The starting design is a small protein of helices and strands, aimed at a DUF669 domain-containing protein from Aerococcus christensenii. Its first strand lies along an exposed strand of the target, and its second helix rests on the face of the target's sheet. All structures and binding effects here are computed from modelled interfaces, not measured.

Target sequence: MATLSELVNKTLENFDPKKDKIATQNNGLPTGQYDVVVNGVAFHVYESGYECISVDLKVIGGDYDGQHEFINWNVDPEYTTKSGEKFSEKYKGLFDKAIRTVLKFACVTEIDINSLNWTDQVELAESLQPAKGKQFVLSVTKEPNKNGKIYPDYEFISYDDEVPF

Starting design: MSEEEIEEMAEEIRQFMQNIPQNMSANASKDGILTLSSQYLDEDGDEVVQSFSIKFKSQEAAQRVLDKAVDAMRGGDLFEVAEILLEAQ

Folding the sequences together gives this model.
């Protein structure tokens, strides 16, 4: 049984009492499946100079109706972290997954994957714009990893995948 | 609503978005609380959760503001986002 001191120390690992609001426990959708609509796809440049693609998914119906879930992807193999390490090397699993996720997203939103422009993230985001307004099932899985950290895992499921064969 | 209040809110939003999120979510609770939450990787590769919340009069009010604010955030104008959030309170 964890002591109160141990529970508090665990909370402080990812909670800053000077910056964070008390009601911060609702980080995203819980494990489940959700009908979503693509509200937008955008290329973002953060103030730090970091560049990514962001997808805004809005939940339709159910207990989470109206909630926006944003999924960010970085597919720039040359991006270097503040520590001087390439993101594609240090976070190789996340980088490889981002590429697969873009491909699955294109399929579920009925974009011809051969029409995607992989020149850079700006061109890729523009080739993904036809996804706006498309609907699909977002599957969310939140399970602790080996270190007890919870990483949300997303899958995109086409309604056509439920067609009998 | 003064320009100073708008600039302060825009700076708070900018600081929230300064960390590079893996994902982000936004909701409007039944109590009328608009919450932006993000999850990002720190220097050690550990996931960190951060949030920003504003209270409105009702869930319906919070939801209308949320939908409008996320569209403005997609356009990249944090000053417009701050105006939206402050004018709706």

Binder Q22, M24 and A26 make backbone hydrogen bonds with target N72, F70 and H68, respectively. On the second helix, binder L66 and V70 lean against target H68, while binder D67 and R74 form salt bridges with target K58 and D56. Each candidate is compared with the parent sequence, the best design up to that point.

## Candidate 1: D67E

What happens if the acid at position 67, on the binder's second helix, grows by one carbon?

Prediction: D67E is harmless but brings no gain, so the parent stays. Glutamate keeps both the salt bridge with target K58 and the hydrogen bond to target H68, and now rests against both residues. The site appears to accept either length of acid.

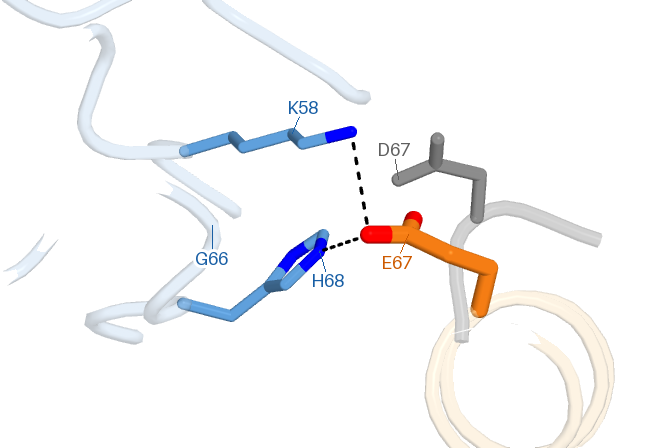
D67E near target K58, G66 and H68, with the old side chain gray, the new one orange and target residues blue. Only one of the repeated predictions is pictured each time, with dashes for its possible hydrogen bonds; the text counts only contacts that most of the models share.

## Candidate 2: V49F

How does an aromatic ring fare on the binder's third strand?

Prediction: V49F leaves affinity about level and is not kept. Valine touches target N27, whereas phenylalanine lies against target T24, Q25 and N26, and binder S37 loses its own contact with target N27. The ring seems merely to trade one part of a polar loop for another.

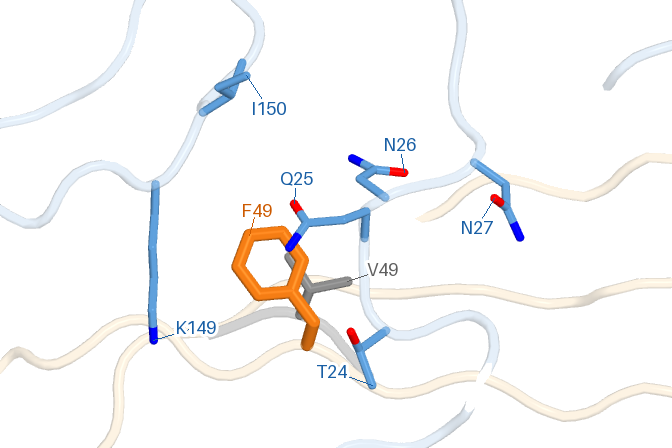
V49F beside target T24, Q25, N26 and N27.

## Candidate 3: N27R

What does a long, positive side chain do on the binder's first strand?

Prediction: N27R is helpful, and this candidate becomes the parent sequence. Asparagine contacts only target Q67. Arginine lies along target Y64 and Q67, hydrogen bonding to Q67 and to the backbone of target D63. Its reach probably lets it cover surface that asparagine leaves open. Elsewhere, binder E47 gains a hydrogen bond to the backbone of target I150.

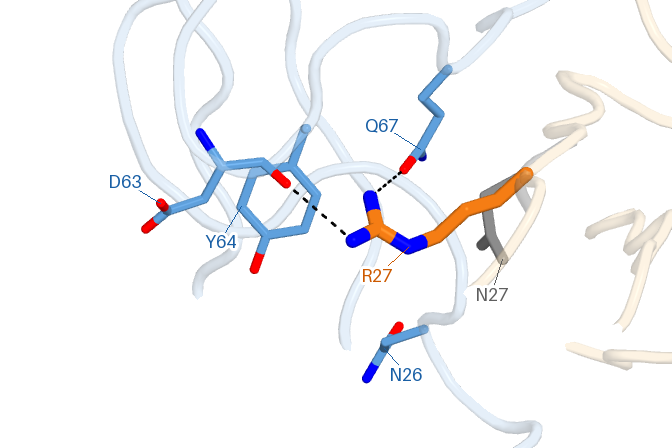
N27R with target N26, D63, Y64 and Q67.

## Candidate 4: V48Y

Does a tyrosine at position 48 of the binder's third strand change anything?

Prediction: V48Y is neither a gain nor a loss, and the parent stands. Neither side chain makes lasting contact with the target, so the added ring has little to offer. Binder V49 picks up target N27 and binder E47 loses its bond to target I150, with no net effect.

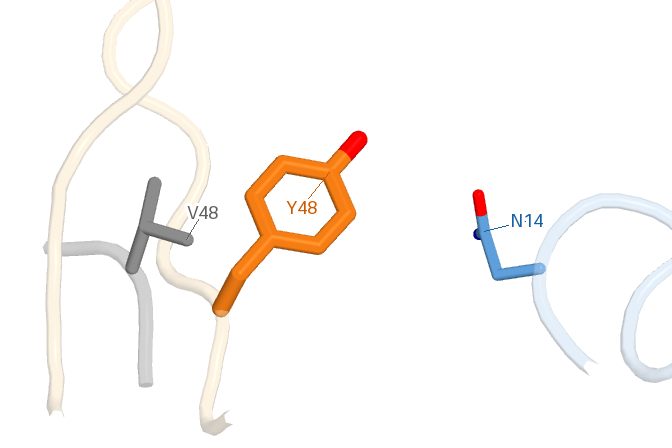
V48Y shown with target N14.

## Candidate 5: E47K

What follows from reversing the charge at position 47 of the same strand?

Prediction: affinity decreases with E47K, so glutamate stays. Lysine gives up the hydrogen bond to the backbone of target I150 and finds no replacement. Yet V48Y loses that bond at no cost, so the contacts are an incomplete explanation. A positive charge near target K149 may also be unfavorable.

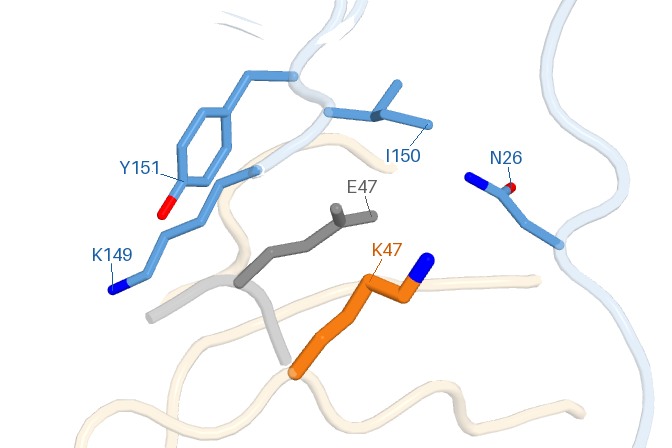
E47K near target N26, K149, I150 and Y151.

## Candidate 6: E12H, Q39N and S51V

How do mutations in the binder's first helix, second strand and third strand work together?

Prediction: E12H, Q39N and S51V make a better binder, and all three pass into the parent sequence. The contacts do not show why. Positions 12 and 51 stay clear of the target, and shortening binder Q39 removes its hydrogen bond to the backbone of target I150 and its contact with target P152. Binder E47 also lets go of target I150. Valine suits a strand and might steady the fold, but no single mutation can be credited.

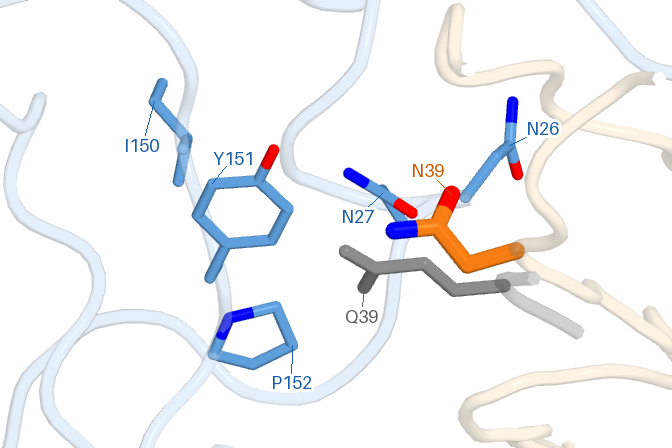
Q39N with target N26, N27, I150, Y151 and P152.

## Candidate 7: P21H, N23V and R27V

What if three positions along the binder's first strand change at once?

Prediction: P21H, N23V and R27V bring a large loss and are discarded. In the parent, binder P21 rests on target Y46 and bonds through its backbone to target N72, binder N23 touches target P152, and binder R27 covers target Y64 and Q67. The candidate cannot be placed reliably on the target. This suggests that the strand helps position the binder, though the blame cannot be divided among the mutations.

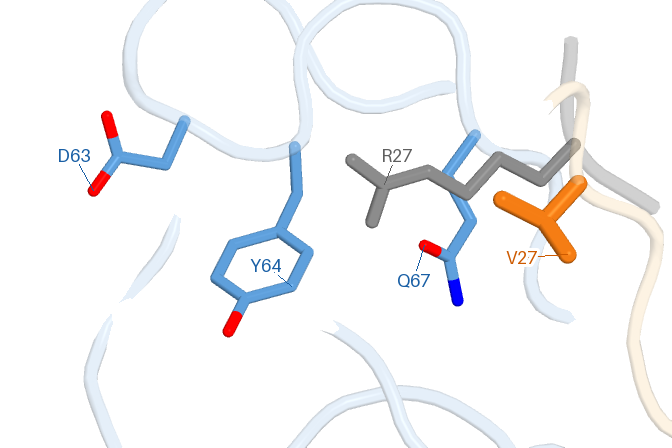
R27V with target D63, Y64 and Q67.

## Candidate 8: D67N

What happens when binder position 67 keeps its size but becomes neutral?

Prediction: D67N is very harmful, and aspartate is retained. The salt bridge with target K58 and the hydrogen bond to target H68 dwindle to glancing contacts. The binder moves, and its D71 loses a hydrogen bond to target N39. Since glutamate is tolerated here and asparagine is not, the negative charge is probably what counts.

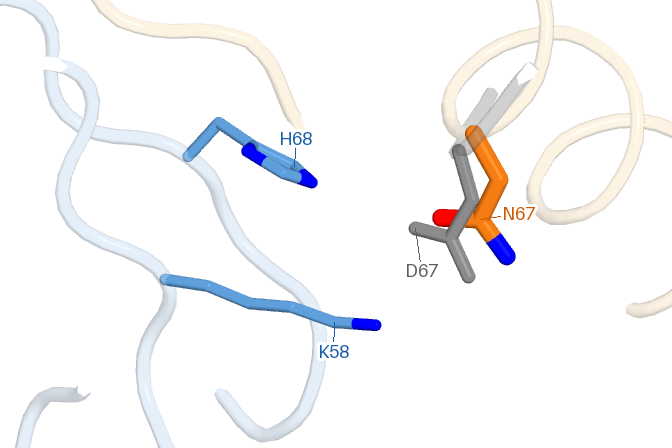
D67N beside target K58 and H68.

## Candidate 9: Q22L

How does a hydrophobic residue do in place of glutamine on the binder's first strand?

Prediction: Q22L gives a large gain and joins the parent sequence. By this stage glutamine only grazes target N72 and Y151. With leucine, the backbone hydrogen bond to target N72 is back and the binder settles into a new position. Binder I20 meets target F87 and Y91, and the backbone of binder N19 bonds to target S48, although binder D71 releases target N39. Leucine may act by seating the strand better, since the new contacts involve its backbone and its neighbors.

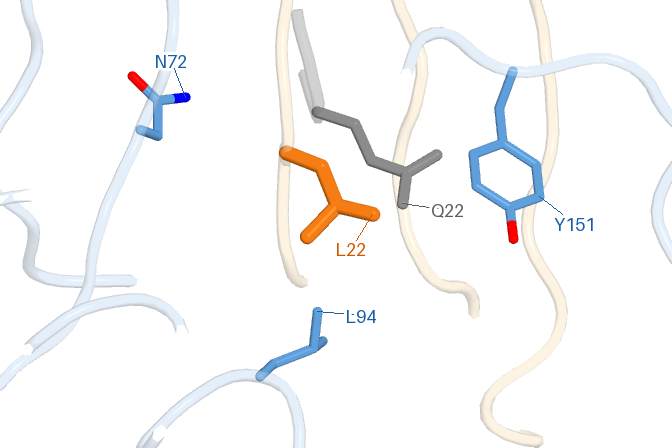
Q22L with target N72, L94 and Y151.

## Candidate 10: G45I

What does a branched side chain do at a glycine in the binder's third strand?

Prediction: G45I is a poorer binder, so the parent is unchanged. Glycine brushes target Y91, while isoleucine holds no contact at all. Binder L22 gains target L94, but binder I20 loses target F87 and Y91, and binder P21 loses target Y50. Isoleucine allows fewer backbone shapes than glycine, which may disturb this aromatic packing indirectly.

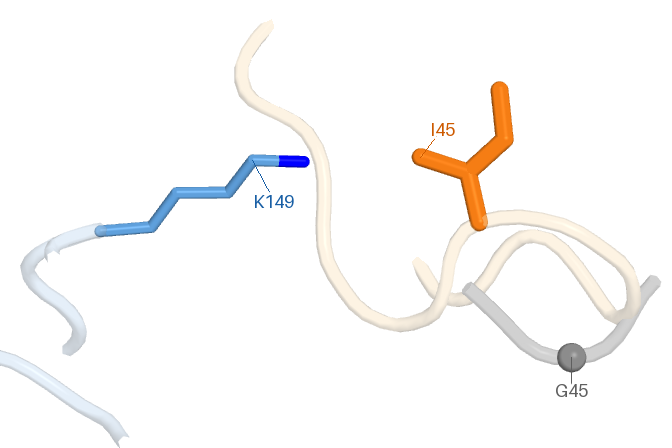
G45I near target K149, with the old binder overlaid on the new pose.

## Candidate 11: N19G

What happens if the side chain is removed at position 19, in the loop before the binder's first strand?

Prediction: N19G is harmless, though no improvement, and asparagine stays. The hydrogen bond to target S48 comes from the binder's backbone, so glycine makes it too. A residue can sit at the interface while its side chain apparently contributes little.

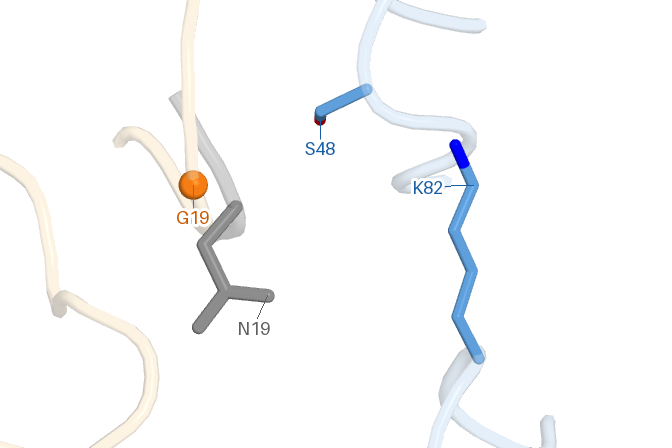
N19G with target S48 and K82.

## Candidate 12: V70A

How does a smaller residue fare at position 70 of the binder's second helix?

Prediction: affinity increases with V70A, which enters the parent sequence. Alanine touches target H68 and F70 just as valine does. Binder D71 regains its hydrogen bond to target N39, despite again approaching the like-charged target D56. Alanine favors helices, and its small size may let this one sit more comfortably on the sheet.

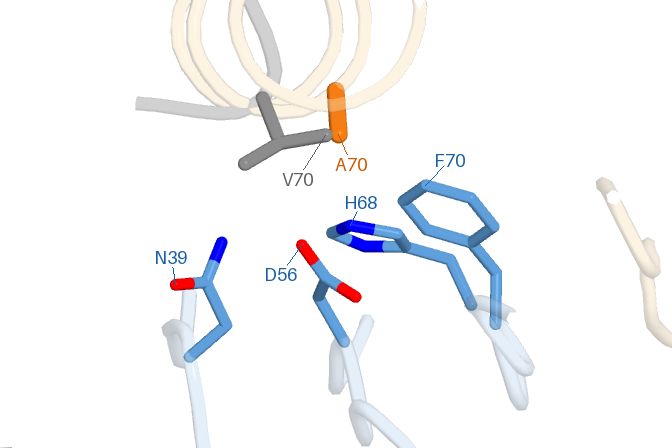
V70A with target N39, D56, H68 and F70.

## Candidate 13: R27F

What happens when a ring replaces the arginine on the binder's first strand?

Prediction: R27F makes little difference, and arginine remains. Phenylalanine still covers target Y64 and Q67 but cannot hydrogen bond to the backbone of target D63. Meanwhile, the backbone of binder E47 gains a bond to target K149. With both large residues doing about equally well, covering this patch probably matters more than carrying a charge.

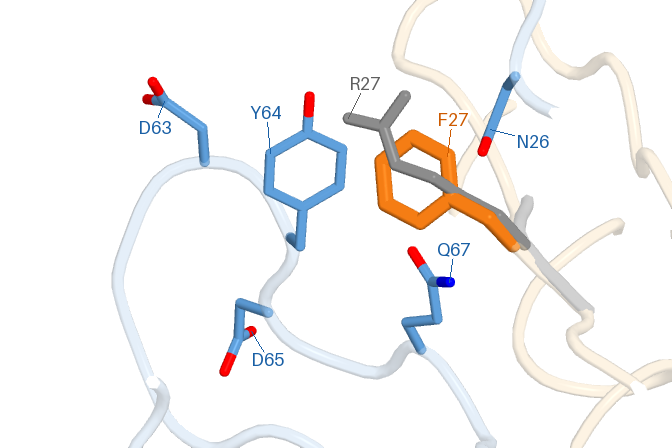
R27F near target D63, Y64, D65 and Q67.

## Candidate 14: E11D

Does shortening an acid on the binder's first helix matter?

Prediction: E11D is essentially neutral and is not carried forward. Neither acid engages the target, and the charge is the same. Binder E47 loses a backbone hydrogen bond to target Y151 without evident cost, another sign that its individual bonds are dispensable.

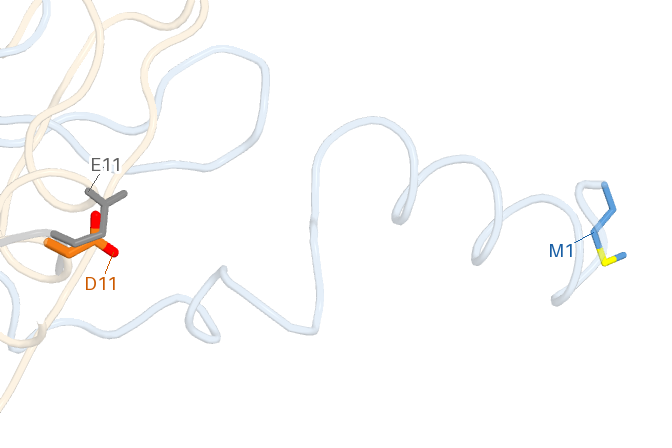
E11D shown with target M1.

## Candidate 15: Q63M

What if an amide on the binder's second helix gives way to a nonpolar chain of similar length?

Prediction: Q63M is harmful, so glutamine is kept. Glutamine rests against target G66 and hydrogen bonds to its backbone, whereas methionine only skims target D65 and G66. An exposed stretch of backbone offers polar groups, and methionine probably suffers because it has no comparable way to pair with them.

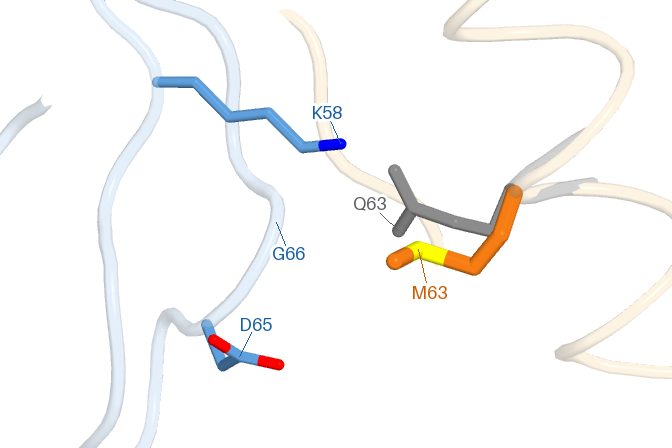
Q63M beside target K58, D65 and G66.

## Candidate 16: L66F

How does a larger hydrophobic residue do one turn further along that helix?

Prediction: L66F causes a large loss, and leucine stays. Leucine contacts target H68, and phenylalanine reaches target F70 as well, as does binder M73. However, binder A70 loses target H68, binder D71 loses its bond to target N39, and binder R74 comes off target A42. The ring may prop the helix away from the sheet, gaining contact for itself at its neighbors' expense.

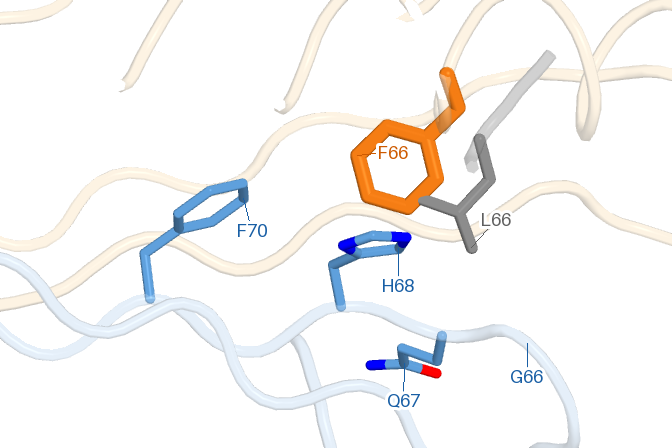
L66F with target G66, Q67, H68 and F70.

## Candidate 17: G76H

What does histidine do in the loop after the binder's second helix?

Prediction: G76H is a far poorer binder and is set aside. Glycine hardly meets target H44, while histidine both lies against it and hydrogen bonds to it. The binder repositions, forming salt bridges from its E43 and D46 to target K82 and K149. But binder M17 loses target Y46, binder N19 loses target S48, and binder I20 loses target F87. The new contacts apparently cannot make up for unseating that segment.

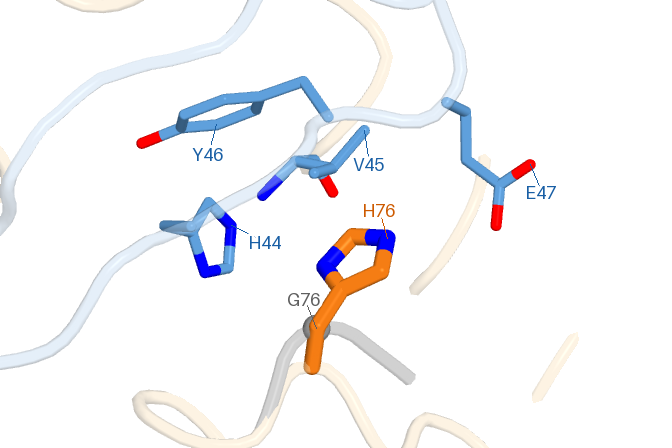
G76H near target H44, V45, Y46 and E47.

## Candidate 18: N19S, L22V and L86S

What comes of smaller residues in the binder's loop, first strand and third helix together?

Prediction: affinity decreases sharply with N19S, L22V and L86S, and none is adopted. The backbone bonds from binder position 19 to target S48 and from position 22 to target N72 fade to slight contacts, and binder I20 leaves target F87. Position 86 stays away from the target, although serine there could weaken the fold. The losses undo much of what arrives with Q22L, but no one mutation is isolated.

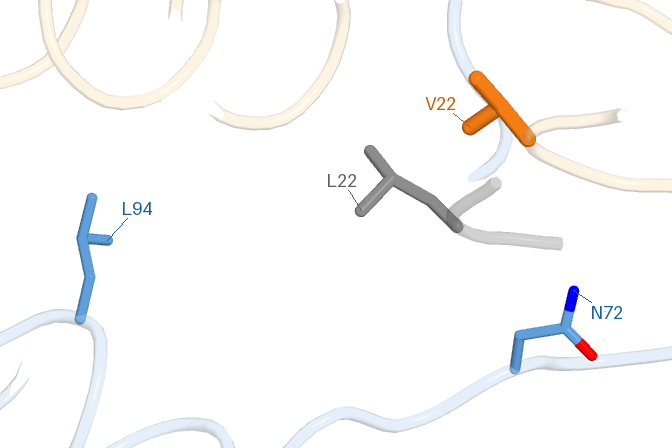
L22V with target N72 and L94.

## What the target wants

The best design is candidate 12, which carries E12H, Q22L, N27R, Q39N, S51V and V70A. It has a confidently modelled interface and is a far better predicted binder than the starting design.

Final design: MSEEEIEEMAEHIRQFMQNIPLNMSARASKDGILTLSSNYLDEDGDEVVQVFSIKFKSQEAAQRVLDKAADAMRGGDLFEVAEILLEAQ

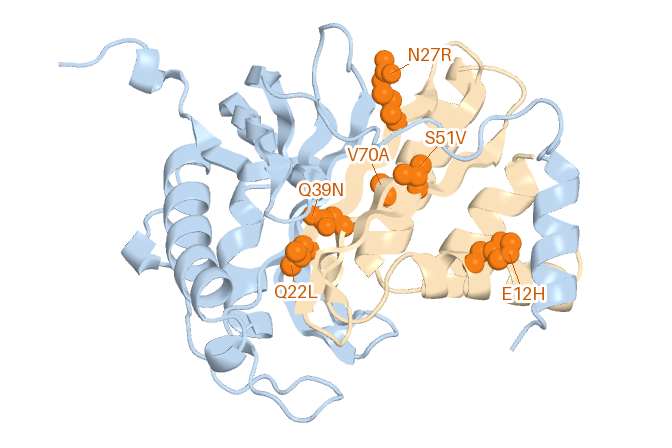
The whole final complex, with the target pale blue, the binder pale orange and side chains that differ from the start as orange spheres.

The predictions favor a binder strand whose positions 22, 24 and 26 pair through the backbone with target N72, F70 and H68. Leucine is preferred to glutamine at binder position 22. Just before it, hydrophobic I20 and P21 of the binder nestle among target Y46, Y50, F87 and Y91. At the strand's other end, binder position 27 does best with a large side chain, arginine or phenylalanine, across target Y64 and Q67.

On the binder's second helix, the predictions favor glutamine at 63 for the backbone of target G66 and an acid at 67 for target K58. Modest hydrophobic residues, leucine at 66 and alanine at 70, suit the surface around target H68 and F70.

They disfavor neutralizing binder D67, putting lysine at binder position 47, adding bulk at 66, and replacing the glycines at 45 and 76 with large residues. Against this target, a new contact is unlikely to raise predicted affinity if it pulls the paired strand or the helix out of place.